Binder design against MsrB

The target was peptide methionine sulfoxide reductase MsrB from Gammaproteobacteria.

Target sequence: MSKEGWKGPLSAAAEAVTQQGATERPFTGEYLHEDRPGVYHCVVCGQALFMSETKFDAGCGWPSFFEAVSSGAVRYLKDTSHGMIRTEIRCGNCDAHLGHVFDDGPAPTGQRYCLNSVALSFEPLS

Starting minibinder: RRVIAKEQLDDGTLVFKYDDGTVETYPASEYFSMRKNSLPYAKKEGVRFAKFDKKTKKVLVYDENGNIIDTLTIDEFFDKYMGKEKDKFIGP

This is the structural model for those sequences.
């Protein structure tokens, strides 16, 4: 049975990413090129995670943000898998896997939150 | 201070306007990253970043000088830069 998300059953890809830590293929994500003003919510629980104002094209094949909506929106974990040291980010409310954050982002934060599109649900302002 | 406006120019330059009236710019070279430590899907030396062109549906791969060194479908990009086992790759 599929896991229930904020707006209905999760897709197989969303479930694999958020519940199993899988990764969507680069350049395939629905929100990679999303430029409308709006809010990116956790696909599982609906918590607001990122605002469109912090989104930028990082040239990496996944949607990227330089700041989360608040300090508690995401939770941070050390990840030593694949012979690398990375910082995993999860939804601060429901612990869904979202992606990773890197220190190679732009000001003002220097951060690049690199997310799987299938872990997000976009709500346009208009 | 807070960002109140953001623009990304055609060359990838980010322009931020802050609530105190200051403006800052960041060239693409400071945040487009294909480095092995932060973008492990790009295993070939000399790759700096990649962008998707919505008009052609192709991935454009750039070297460290900003030259386009490959123009590929998503599948071709994945095969060339992410290895042969598509379900066993390092992601974001």
């Amino acid at each position: 049975m599929s896991k229930e998300g904020w707006k209905g059953p999760l897709s197989a890809a969303a479930e694999a990413v958020t519940q199993q830590g899988a990764t969507e293929r680069p350049f395939t994500g629905e929100y990679l090129h999303e430029d409308r003003p709006g809010v990116y919510h956790c696909v599982v629980c609906g918590q607001a995670l990122f605002m469109s104002e912090t989104k930028f094209d990082a040239g990496c094949g996944w949607p990227s943000f330089f700041e989360a909506v608040s300090s508690g929106a995401v939770r941070y974990l050390k990840d030593t898998s694949h012979g690398m040291i990375r910082t995993e980010i999860r939804c601060g409310n429901c612990d869904a896997h979202l992606g990773h954050v890197f220190d190679d982002g732009p000001a003002p934060t220097g951060q690049r939150y690199c997310l799987n599109s299938v872990a997000l649900s976009f709500e346009p302002l208009s | 201070r807070r960002v109140i406006a953001k623009e990304q120019l055609d060359d990838g330059t980010l322009v931020f306007k802050y609530d105190d009236g200051t403006v800052e710019t960041y060239p693409a070279s400071e945040y487009f990253s294909m480095r092995k430590n932060s973008l492990p899907y790009a295993k070939k030396e000399g790759v700096r970043f990649a962008k998707f062109d919505k008009k052609t549906k192709k991935v454009l791969v750039y070297d460290e000088n900003g030259n386009i060194i490959d123009t590929l479908t998503i599948d071709e990009f994945f095969d060339k830069y992410m290895g042969k086992e598509k379900d066993k790759f390092i992601g974001p």

All structures and binding outcomes here were computed by a prediction model, and none was measured experimentally.

Variant 1. P40M/F49T weakened the modelled interaction and was dropped. The model could no longer place the binder reliably. Binder Pro40 had made no lasting target contact and Phe49 had only grazed target Gly59, so the contacts do not explain the loss.

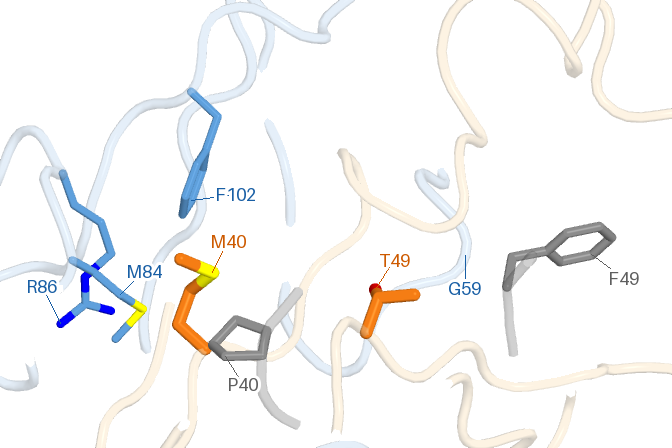
P40M/F49T near target Gly59, Met84, Arg86 and Phe102, with old side chains gray, new ones orange and target residues blue. In every panel, a dashed line is a polar contact in that particular model; some don't hold up in repeat predictions, and the text doesn't count them.

Variant 2. F16Y/M34K gave a predicted gain and became the template. Binder Tyr16 kept its ring against target Phe66 and Ala107 and added a hydrogen bond to the Ala107 backbone. Lys34, replacing an unengaged methionine, lay against target Asp104 and hydrogen-bonded to the Gly105 backbone. Either new bond may have helped anchor this target loop.

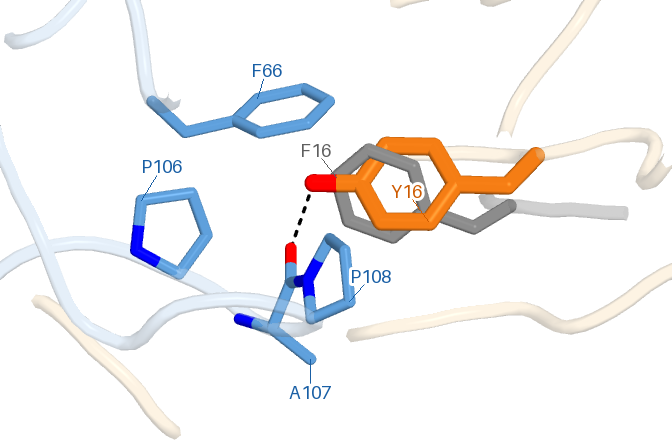
F16Y with target Phe66, Pro106, Ala107 and Pro108.

Variant 3. R35I/F78N left predicted binding about level, and the template stayed. Binder Ile35 gave up arginine's salt bridge to target Asp104 and hydrogen bond to Ala58, but removed a positive charge beside target Arg112, perhaps offsetting those losses. Binder Asn78 kept contact with target Pro26 but not Arg25.

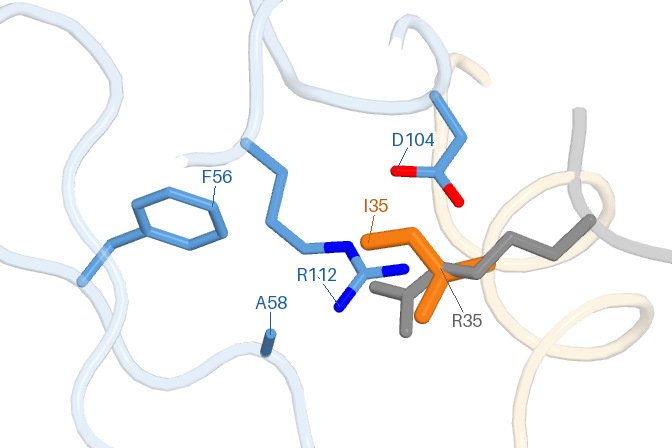
R35I with target Phe56, Ala58, Asp104 and Arg112.

Variant 4. K6E made the binder far less likely to bind, by the model, and was discarded. Binder Lys6 had rested on target Glu53 and hydrogen-bonded to the Lys55 backbone; the variant had no dependable pose. Glutamate cannot donate that bond and was probably repelled by Glu53.

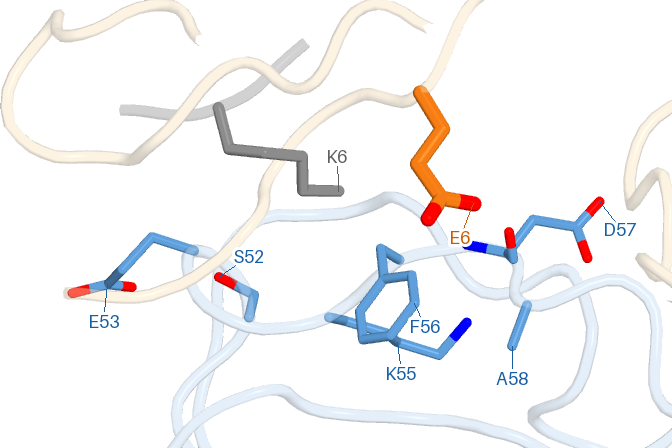
K6E overlaid on the earlier pose, with target Glu53, Lys55 and Asp57.

Variant 5. Y26G/F32D brought a predicted loss and was set aside. Binder Gly26 lost tyrosine's contact with target Ala107, while Asp32 met target Phe102 instead of Ala58. Glycine may have loosened the binder's strand, or aspartate may have suited its nonpolar neighbour poorly.

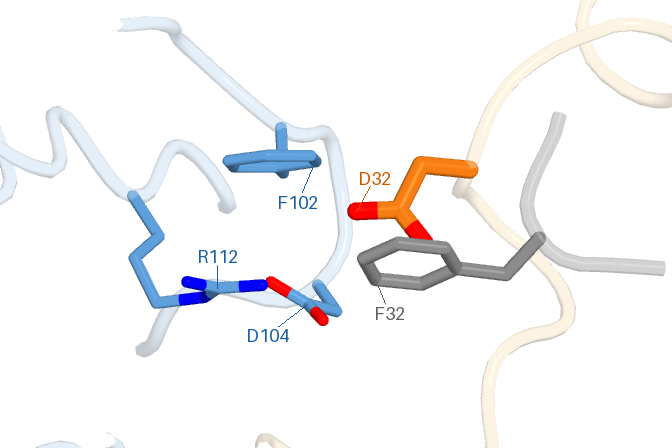
F32D with target Phe102, Asp104 and Arg112, the old binder overlaid on the new pose.

Variant 6. With G12F the modelled interaction got stronger, and this variant became the template. Binder Gly12 had made no lasting contact, whereas the new ring lay against target Asp57 and Gly59. Covering more of this loop probably outweighed the contact lost between binder Tyr31 and target Phe56.

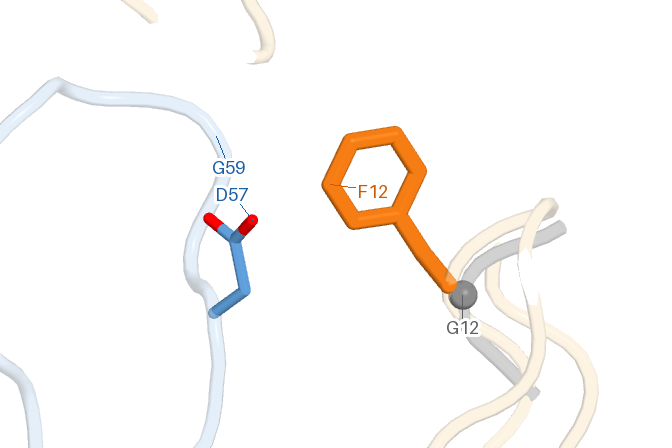
G12F with target Asp57 and Gly59.

Variant 7. E30M/A50S caused a large predicted loss and was not kept. The binder's placement became uncertain. Its Glu30 had not engaged the target, but Ala50 had touched target Phe27 and formed a backbone hydrogen bond with Gly59. A hydroxyl may be unwelcome against that ring, although serine was not tested alone.

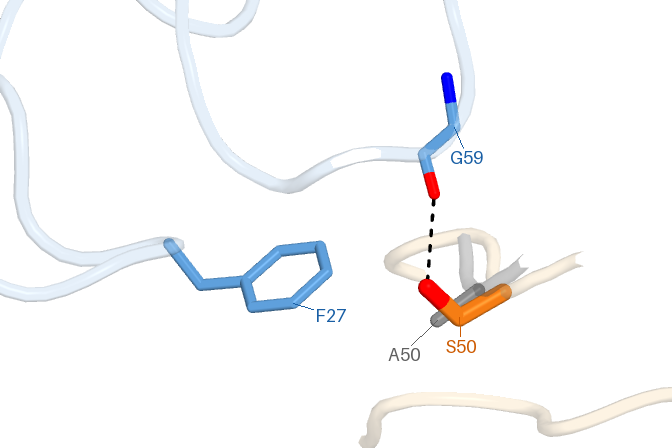
A50S with target Phe27 and Gly59.

Variant 8. K6F/I74V weakened the modelled interaction, leaving the template unchanged. Binder Phe6 reached target Phe56 and Phe66 but lacked the hydrogen bond to Lys55, and the smaller Val74 still touched target Phe27. Together with K6E, this suggested that position 6 benefits from a positively charged hydrogen-bond donor.

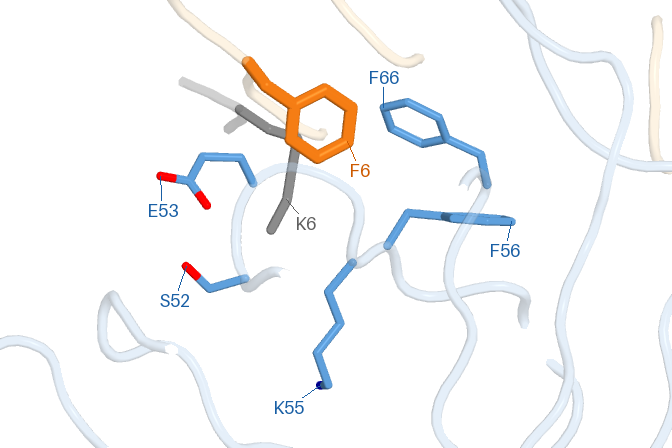
K6F with target Glu53, Lys55, Phe56 and Phe66.

Variant 9. Y16F/P92Q made no clear difference to predicted binding and was not adopted. Binder Phe16 kept its packing but lost the bond to target Ala107. Binder Pro92 had sat against target Trp62 and Cys114 and bonded to His100, whereas Gln92 merely brushed Arg25. New contacts from binder Lys88 to target Thr23 and His82 may have compensated as the tail rearranged.

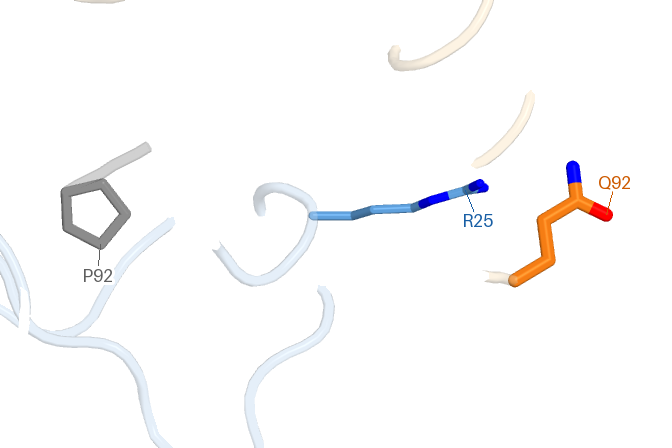
P92Q with target Arg25, the old binder overlaid on the new pose.

Variant 10. Y26I/F52L was more likely to bind, by the model, and took over as template. Binder Ile26 only skimmed target Pro106 and Ala107, where tyrosine had rested on Ala107. Binder Leu52 kept contact with target Phe27 and His33, added Leu32, and hydrogen-bonded to His33 through its backbone. The smaller side chain may have let its strand settle closer, though neither edit was isolated.

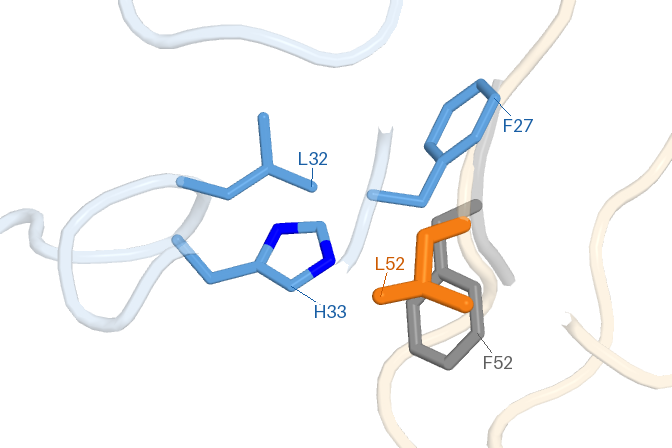
F52L with target Phe27, Leu32 and His33.

Variant 11. Y16F/K34W produced a predicted loss and was dropped. Binder Phe16 retained only target Phe66, and Trp34 made no lasting contact, so the bonds to the target's Ala107 and Gly105 backbones both vanished. Since Y16F had been tolerated in variant 9, tryptophan was the likelier cause, or else the two losses together.

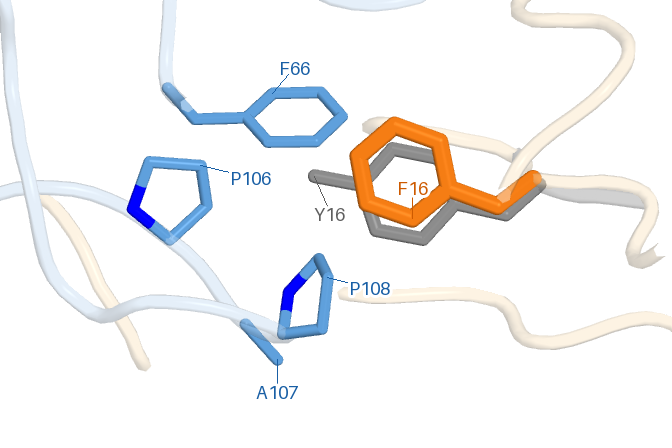
Y16F with target Phe66, Pro106, Ala107 and Pro108.

Variant 12. The modelled interaction got weaker with I26L, so isoleucine stayed. Binder Leu26 touched target Ala107 more fully than isoleucine had, which does not explain the loss. Isoleucine's branching near the backbone may better support the binder's strand.

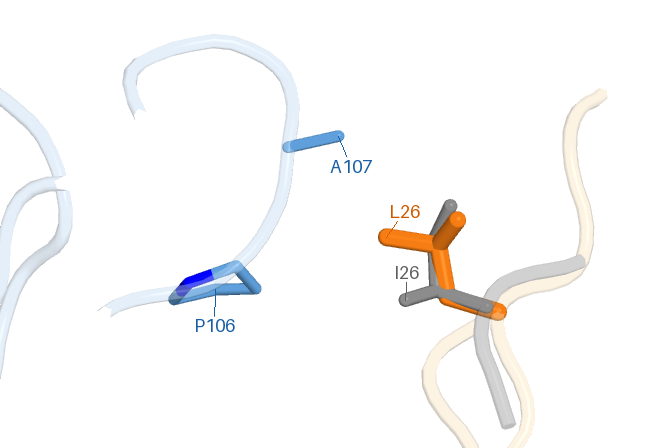
I26L with target Pro106 and Ala107.

Variant 13. Q8M/Y31W sharply weakened the modelled interaction and was discarded. No trustworthy pose emerged. Binder Gln8 had hydrogen-bonded to the backbone of target Asp57, and Tyr31 had lain against target Phe56 and Pro106. Methionine cannot replace that bond and tryptophan may have been too bulky, but their effects were not separated.

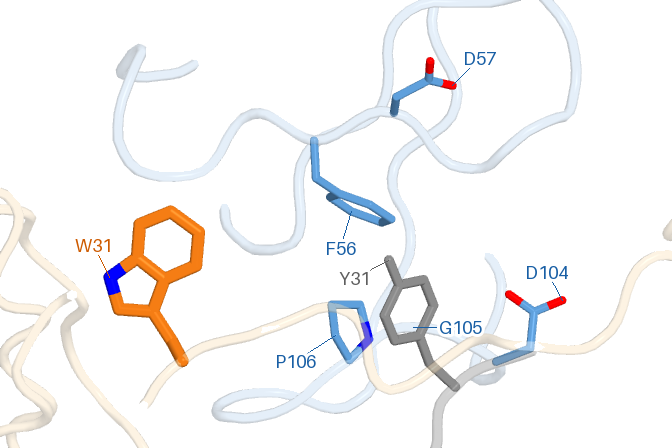
Y31W overlaid on the earlier pose, with target Phe56, Asp57, Gly105 and Pro106.

Variant 14. V61A yielded a predicted gain and was carried forward as the template. Neither valine nor alanine at this binder position engaged the target, and elsewhere some packing was lost. The contacts offer no explanation; an adjustment within the binder's fold is possible.

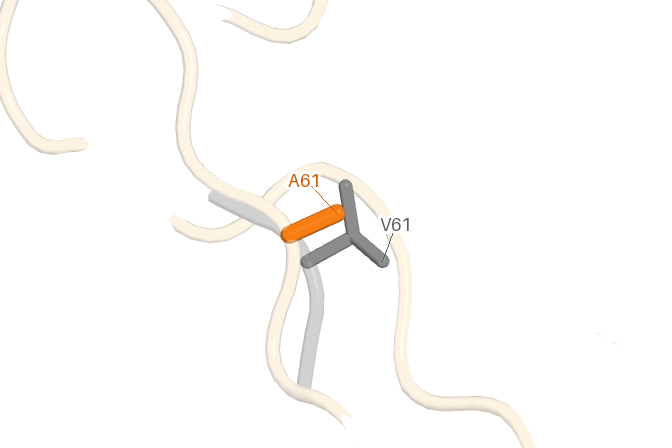
V61A, with no target residue close enough to draw.

Variant 15. A50V left the modelled interaction essentially unchanged and was not retained. Binder Val50 preserved the contact with target Phe27 and the backbone bond to Gly59, and also reached Cys60. The site apparently had room for a slightly larger nonpolar side chain without rewarding it.

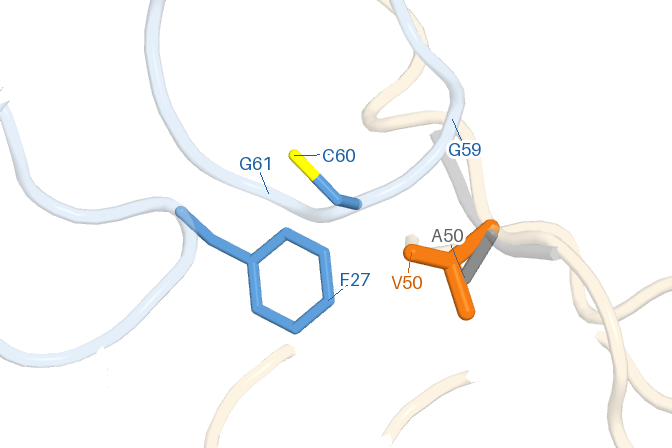
A50V with target Phe27, Gly59, Cys60 and Gly61.

Variant 16. K34F was less likely to bind, by the model, and lysine stayed. Binder Phe34 lost the contacts with target Asp104 and Gly105, and neighbouring Arg35 lost its salt bridge to Asp104. This single edit echoed variant 11, suggesting that the acidic loop suits a flexible, positive hydrogen-bond donor better than an aromatic ring.

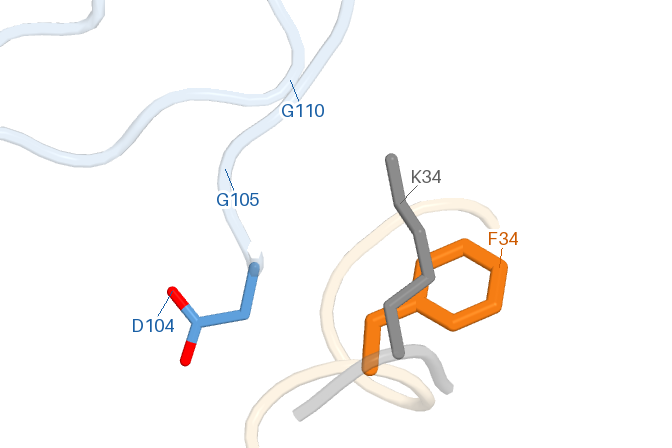
K34F with target Asp104, Gly105 and Gly110.

The best design was variant 14, carrying G12F/F16Y/Y26I/M34K/F52L/V61A. Its predicted binding was far stronger than the starting design's, and its interface was modelled with confidence.

Final sequence: RRVIAKEQLDDFTLVYKYDDGTVETIPASEYFSKRKNSLPYAKKEGVRFAKLDKKTKKVLAYDENGNIIDTLTIDEFFDKYMGKEKDKFIGP

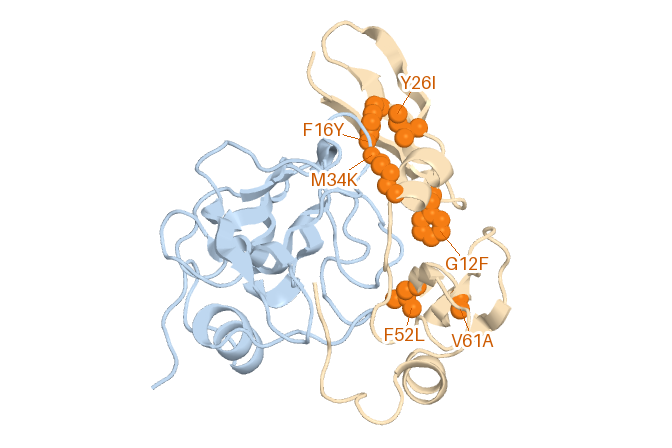
The final complex, with the target pale blue, the binder pale orange and side chains changed from the start as orange spheres.

The predictions favored binder side chains that hydrogen-bond to the backbone of target loops: Lys6 to Lys55, Lys34 to Gly105 and, less firmly established, Gln8 to Asp57 and Tyr16 to Ala107. The two lysines also lay beside acidic target residues, Glu53 and Asp104.

For packing, they favored an aromatic ring at binder position 12, over target Asp57 and Gly59, and a small nonpolar residue at 50, beside target Phe27. Binder Leu52, favored together with Ile26, lay against target Leu32 and His33, while binder Val59, Ile74 and Phe77 also covered Phe27. Away from the interface, alanine was preferred to valine at binder position 61.

The predictions argued against glutamate at binder position 6, aromatics at 34 and leucine at 26. Phenylalanine at 6, methionine at 8, glycine at 26, tryptophan at 31, aspartate at 32, serine at 50 and the other partners in unfavorable pairs warrant caution, but none was tested alone.